# Designing a minibinder for the laminin G-like domain of human collagen alpha-1(XXII)

Target sequence: GTKEITGFDLMDLFSVKEILGKRENGAQSSYVRMGSFPVVQSTEDVFPQGLPDEYAFVTTFRFRKTSRKEDWYIWQVIDQYSIPQVSIRLDGENKAVEYNAVGAMKDAVRVVFRGSRVNDLFDRDWHKMALSIQAQNVSLHIDCALVQTLPIEERENIDIQGKTVIGKRLYDSVPIDFDLQRIVIYCDS

Starting binder: DDDEDDDPNNPALQRLRRLMAELKDLIEQMEALVATGGSIADAEAVMEQFVAVFEQAQAAALSLAKKHHKKLFSLRQKVFRLYRKARR

Computed backbone of the complex, before any changes:
Amino acid sequence: GTKEITGFDLMDLFSVKEILGKRENGAQSSYVRMGSFPVVQSTEDVFPQGLPDEYAFVTTFRFRKTSRKEDWYIWQVIDQYSIPQVSIRLDGENKAVEYNAVGAMKDAVRVVFRGSRVNDLFDRDWHKMALSIQAQNVSLHIDCALVQTLPIEERENIDIQGKTVIGKRLYDSVPIDFDLQRIVIYCDS
Amino acid sequence: DDDEDDDPNNPALQRLRRLMAELKDLIEQMEALVATGGSIADAEAVMEQFVAVFEQAQAAALSLAKKHHKKLFSLRQKVFRLYRKARR
């Protein structure tokens, strides 16, 4: 297209292909096998001016055998005390996708996506998942089809004095075994 | 069965219990700061101590069952809520 898109290519910013090695996938896009090492960067290095209120989180990934049942963050921003600033959680046991962020008026604001279309995400095939974060709602797309739009309250700006992580288990922060083709944040509205 | 690891003589479990007591004490300190309107600097100092103790607790729990990690997660979520209140 002709439109210029401002965003953050997290594959590039975290150097995951260099650190973990690129794998070929026949005629399809190459991917990286995550899980052998933590993928963590200083938030100030990744997002020096923070995140805008509105953005889209877009990823193409697939679960591995064990990770499809795990409860984990595909992406999380934490502050210097490890307090979550933004989290995208994949709950394999309950087959749910959760967006969580620091609220302007509350400790946290949260939306959870469930249903038969969300269940399909957890089948170990390649899927494109997109979360469109808007001022008053969050929309989930899976494989380019809208699944649901849910309301959300106002968020506070992220604190950049911490770390940003790609792929960690919820309760003990162990790296998660999954395959990743693309993970991008688009900031134009 | 595989998740049962409550042997009272397990050194990792004994260490974890001592560290959890420290975490709970720090949570109580944060509760007091919220209740009395304590300074942000005092709340930050409590959080720095909490983070340091929590890292040790996670390390002690590494070989232990998931229930202990869930308990640690719950304690950390509680101190996060209190700290955010203390900052207001």

All structures here were modelled and all binding effects predicted from those models, not measured.

## V51A and R88N

Predicted affinity after V51A and R88N stood far below that of the starting binder, the first parent sequence. Binder V51, in helix 2, had rested against target Y81, while loop residue R88 had grazed target M105 and K106. The design yielded no reliable pose, so the loss could not be traced to either shorter side chain.

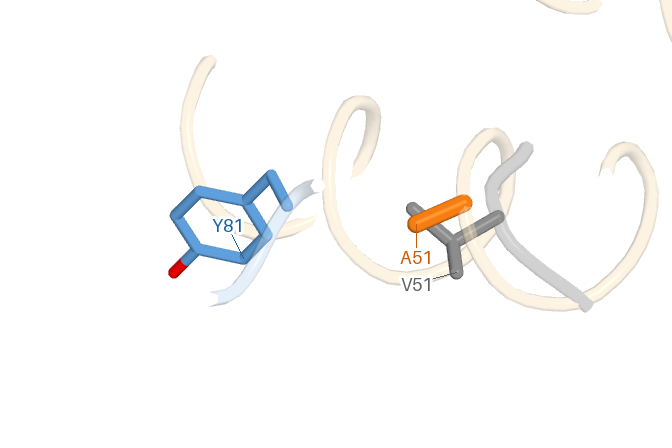
V51A near target Y81, with the old side chain gray, the new one orange and target residues blue. Only one of the repeated predictions is pictured each time, with dashes for its possible hydrogen bonds; the text follows the consensus of the predictions, so the two can differ.

## D2E and H68S

For D2E and H68S, predicted binding was lower. Neither binder position, in a loop and helix 3 respectively, held a steady target contact before or after. Binder R84 stopped packing against target D107, but the contacts did not explain why.

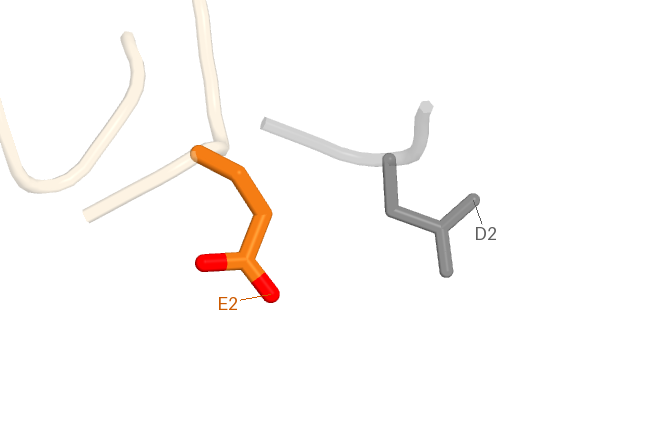
D2E, with the old binder laid onto the new pose and no target residue close enough to draw.

## Q14I and R81S

With Q14I and R81S, computed affinity roughly matched the parent sequence, which was retained. Binder position 14, in helix 1, made no lasting target contact. In helix 3, S81 hydrogen-bonded to target D107, which arginine had only brushed. A hydroxyl suits a carboxylate, yet the pair brought no net gain.

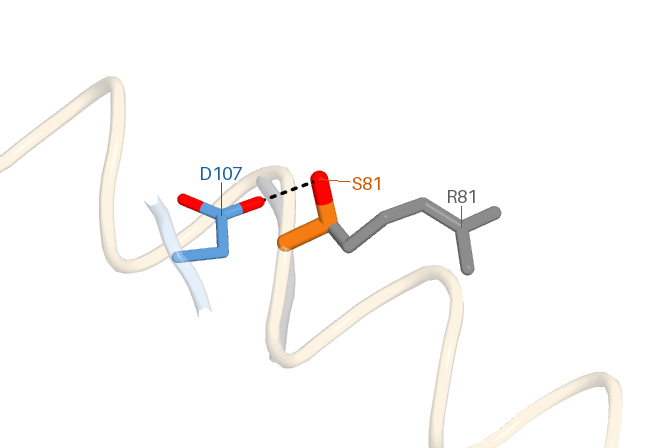
R81S beside target D107.

## E44F and H69R

Modelled affinity after E44F and H69R fell far below that of the parent sequence. Binder E44, in helix 2, had skimmed target Y81, and H69, in helix 3, had lain against target Y171 and D172. Either larger side chain might have crowded the interface, but no dependable pose emerged to show it.

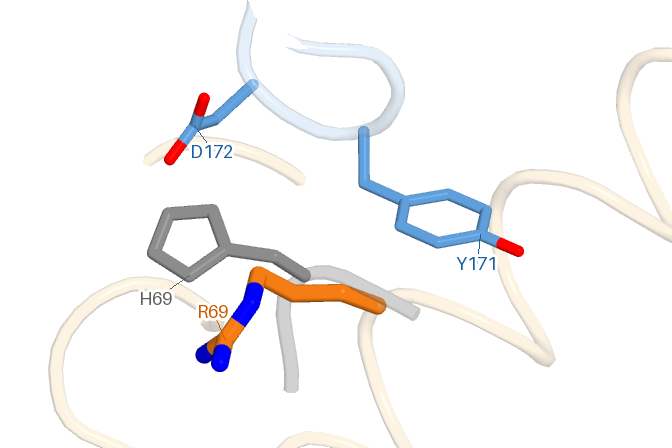
H69R with target Y171 and D172.

## E44N and F80Y

For E44N and F80Y, predicted binding held steady, and neither was kept. Binder N44 touched target Y81 as lightly as glutamate had. In helix 3, binder Y80 preserved phenylalanine's packing against target S82, I83 and P84 and added a hydrogen bond to the S82 backbone, suggesting room for a polar group there.

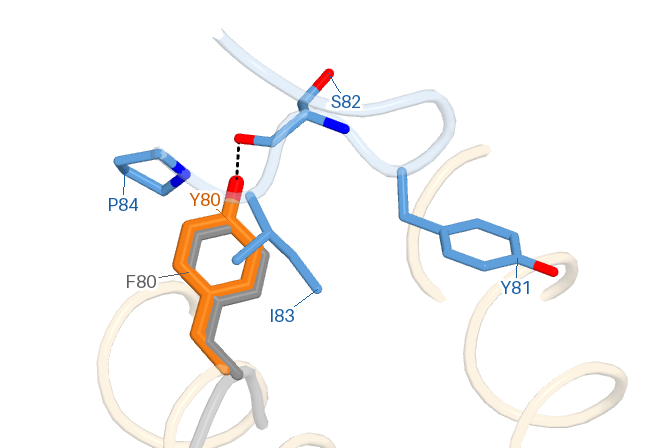
F80Y with target Y81, S82, I83 and P84.

## M47L and R81V

With M47L and R81V, computed affinity decreased. In helix 2, binder L47 kept methionine's contact with target Y81 and also reached target I83, but binder V51 lost its hold on that tyrosine. Binder V81, like arginine, only grazed target D107. Branched leucine may have disturbed the neighbouring packing, though its effect was not isolated.

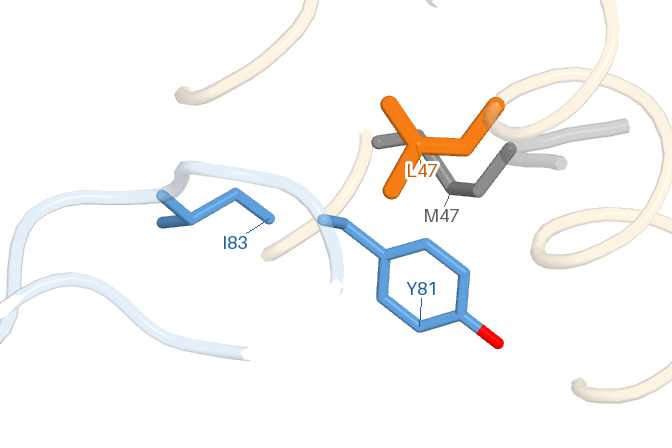
M47L with target Y81 and I83.

## Q58E and K70R

Predicted affinity after Q58E and K70R stood far below that of the parent sequence, with no trustworthy pose. Binder Q58, in helix 2, had lightly touched target Y171, D172 and S173, while K70, in helix 3, had leaned on Y171. Repulsion between the new glutamate and D172 was plausible, but the bulkier arginine could also have contributed.

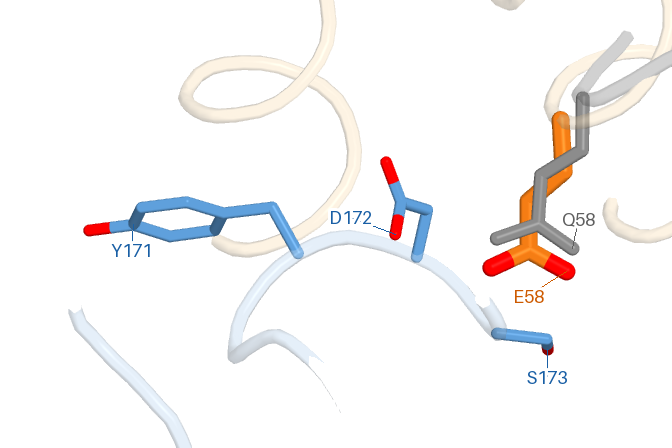
Q58E with target Y171, D172 and S173.

## V51N and R84Y

For V51N and R84Y, modelled binding was about unchanged, so the parent sequence stayed. Binder N51 traded valine's packing on target Y81 for a hydrogen bond to its backbone. In helix 3, binder R84 had bonded to the backbone of target P84 and D107. Tyrosine bonded to the target K106 backbone instead and lay against K106 and D107, so the new contacts may have compensated for the old.

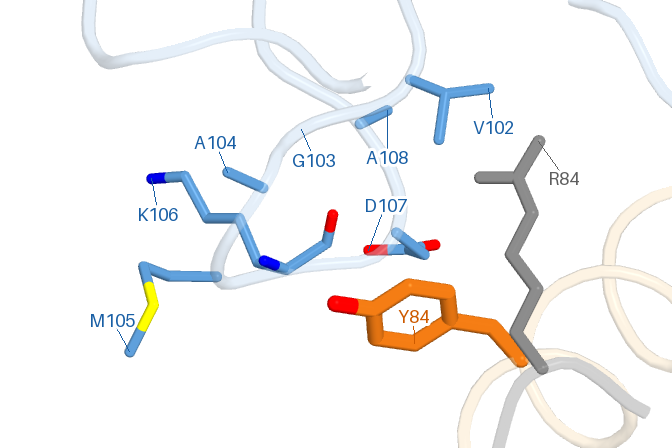
R84Y along target residues V102 to A108.

## E44L and R88Q

With E44L and R88Q, computed affinity dropped sharply and the model found no convincing pose. Binder E44 had made only glancing contact with target Y81, as had R88 with target M105 and K106. Earlier designs with a hydrophobic residue at 44 or a neutral one at 88 had fared similarly, leaving both substitutions suspect.

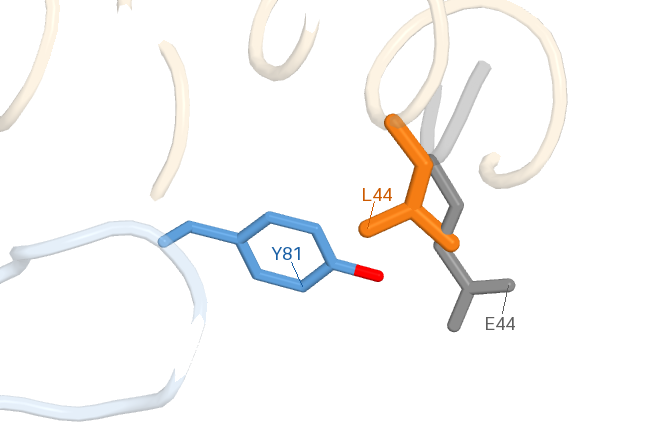
E44L near target Y81.

## H69K and R81S

Predicted affinity after H69K and R81S rose above that of the parent sequence, and both were carried forward. Binder K69 kept histidine's packing against target Y171 and D172 and added a salt bridge to D172, despite the like charge of target R169 nearby. Binder S81 again hydrogen-bonded to target D107, and binder Q58 and L62 settled against D172. Since R81S had brought no gain alongside Q14I, lysine seemed the likelier contributor, although it was never tested alone.

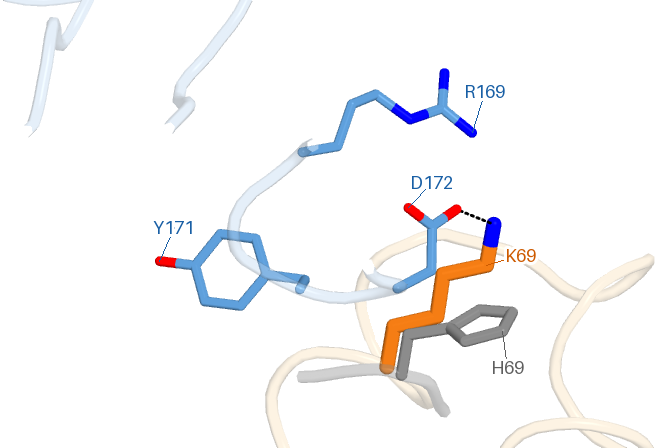
H69K with target R169, Y171 and D172.

## F73Y and S81K

For F73Y and S81K, predicted binding was level with the new parent sequence, and neither was adopted. In helix 3, binder Y73 covered target L170 and Y171 as phenylalanine had. Binder K81 gave up serine's hydrogen bond and merely brushed target D107, suggesting that this bond was dispensable.

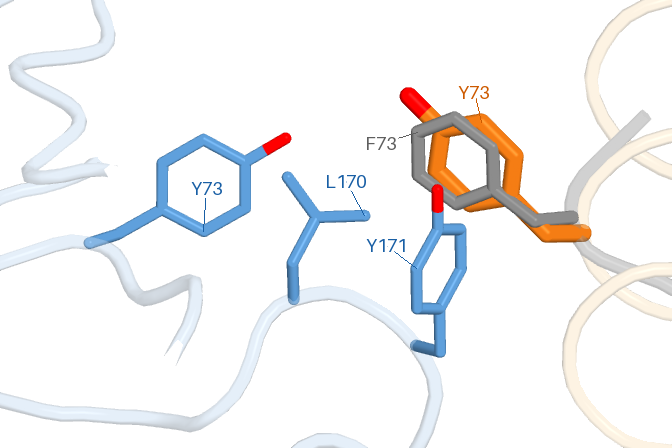
Binder F73Y with the target's Y73, L170 and Y171.

## F73Y and S81F

With F73Y and S81F, computed affinity decreased. Binder F81 pressed against target D107 without serine's hydrogen bond. Binder Y73 kept target Y171 but lost L170, and binder Q58 lost target D172. Only position 81 differed from the preceding design, so phenylalanine suited it less than lysine, perhaps because a bulky nonpolar ring is a poor neighbour for aspartate.

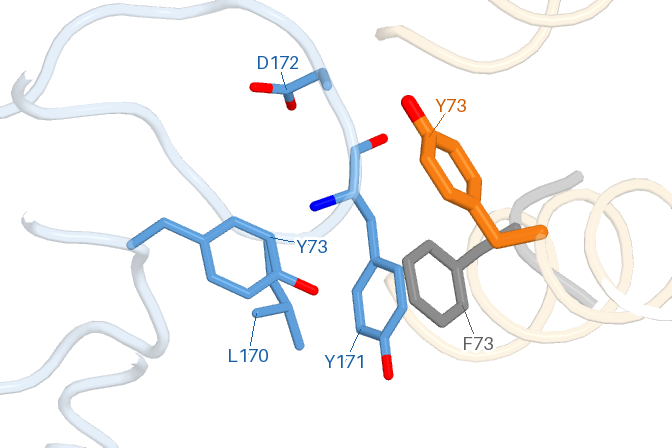
Binder F73Y with the target's Y73, L170, Y171 and D172.

## F73V and Y83D

Modelled affinity after F73V and Y83D stood far below that of the parent sequence, and no credible pose remained. Both substitutions removed helix 3 rings: binder F73 had covered target L170 and Y171, and binder Y83 had covered target Y81 and I83. Small valine and charged aspartate probably replaced that nonpolar surface poorly, though their effects could not be separated.

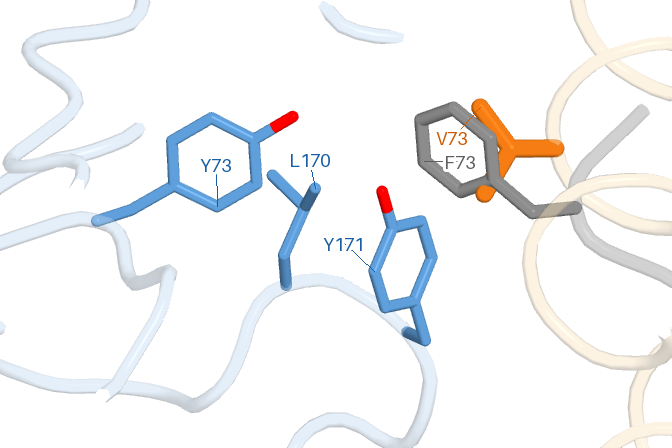
Binder F73V with the target's Y73, L170 and Y171.

## S39P and F80H

For S39P and F80H, predicted binding was higher, and both joined the parent sequence. Binder H80 kept phenylalanine's contact with target I83, gave up packing on S82 and P84, and hydrogen-bonded to the target Y81 backbone. A compact polar ring may suit this loop's backbone. Binder position 39 had no steady target contact either way, but proline could have stiffened its loop, so the credit remained unassigned.

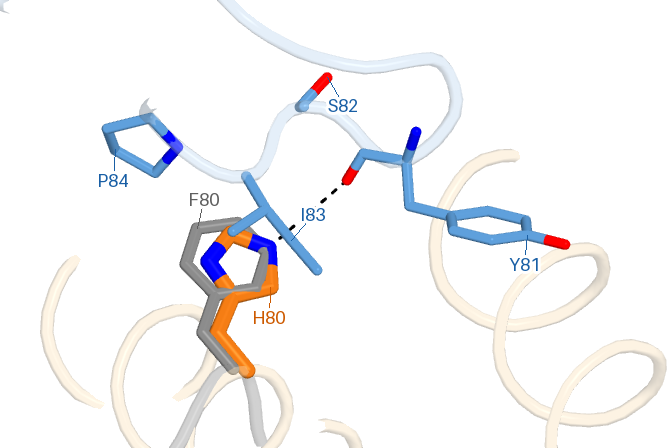
F80H with target Y81, S82, I83 and P84.

## L16V and F73H

With L16V and F73H, computed affinity approximately matched the parent sequence, which stayed in place. Binder position 16, in helix 1, held no steady target contact with either residue. Binder H73 preserved the packing against target L170 and Y171, suggesting that a flat ring mattered more than its exact identity.

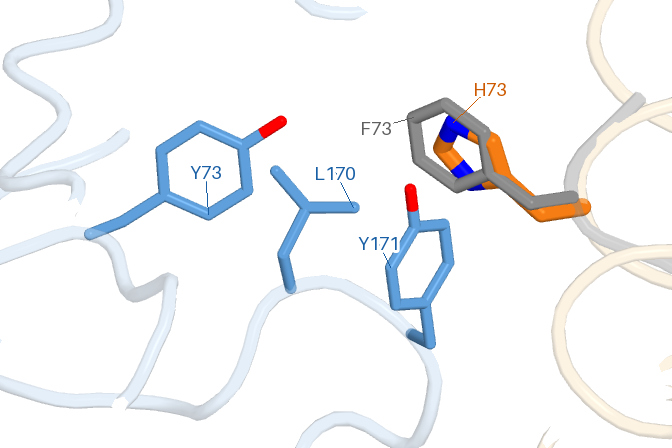
Binder F73H with the target's Y73, L170 and Y171.

## Q58N and R84V

Predicted affinity after Q58N and R84V stood below that of the parent sequence. Binder N58 exchanged glutamine's packing on target D172 for a hydrogen bond to its backbone. Binder V84 still touched target D107 but lost arginine's backbone hydrogen bond. Valine cannot donate one from its side chain, as arginine and tyrosine can, which may explain the decline, though Q58N could share responsibility.

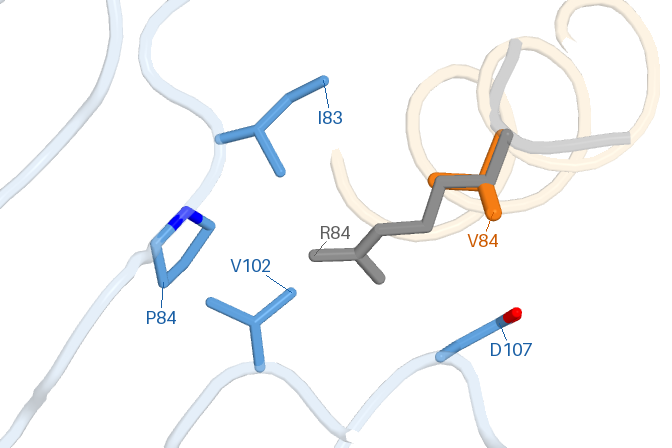
Binder R84V with target I83, P84, V102 and D107.

## D1N and K66L

For D1N and K66L, modelled binding was steady, and neither was kept. The binder's first residue formed no lasting target contact before or after. In helix 3, binder L66 lay against target Y171 as lysine had, suggesting that this contact relied on hydrocarbon rather than charge.

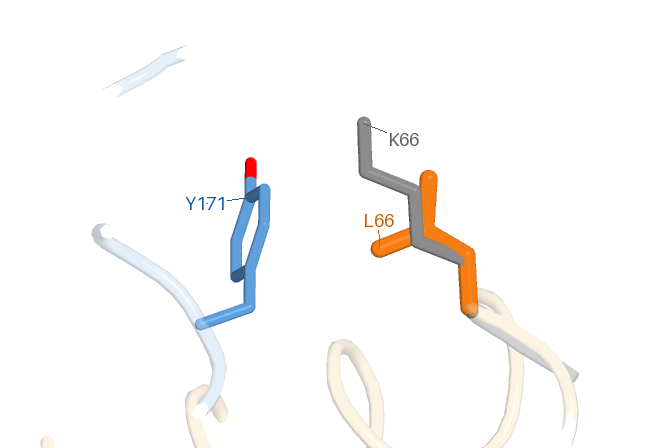
K66L beside target Y171.

## The final design

The best design combined S39P, H69K, F80H and R81S. Its predicted binding was far better than that of the starting binder, and its interface was modelled with confidence.

Final binder: DDDEDDDPNNPALQRLRRLMAELKDLIEQMEALVATGGPIADAEAVMEQFVAVFEQAQAAALSLAKKHKKKLFSLRQKVHSLYRKARR

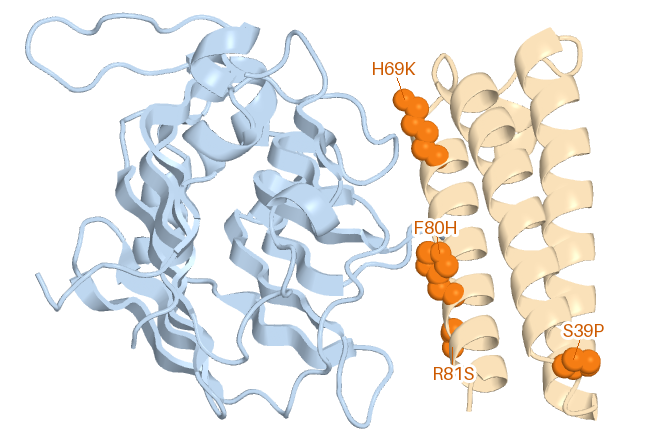
The final complex, with the target pale blue, the binder pale orange and side chains that differ from the start as orange spheres.

## What this target wants from a binder

Around target L170, Y171 and D172, the predictions favored a ring at binder position 73 and lysine at 69 to pair with D172. Binder Q58 and L62 supplied packing against D172, as did K66 and K70 against Y171, with leucine tolerated at 66.

Around target Y81 and I83, they favored the packing of binder M47, V51 and Y83, together with histidine at 80 to bond to the backbone. Asparagine at 51 was tolerated alongside R84Y.

Near target D107, they favored a polar residue at binder position 81 and a long hydrogen-bond donor at 84. Binder R88 formed a salt bridge with D107 in the final model and appeared worth preserving.

The predictions argued against phenylalanine at binder position 81. Less certainly, because the substitutions came in pairs, they disfavored hydrophobic residues at 44, leucine at 47, alanine at 51, glutamate or asparagine at 58, arginine at 69 or 70, valine at 81 or 84, and loss of the rings at 73 and 83 or the charge at 88.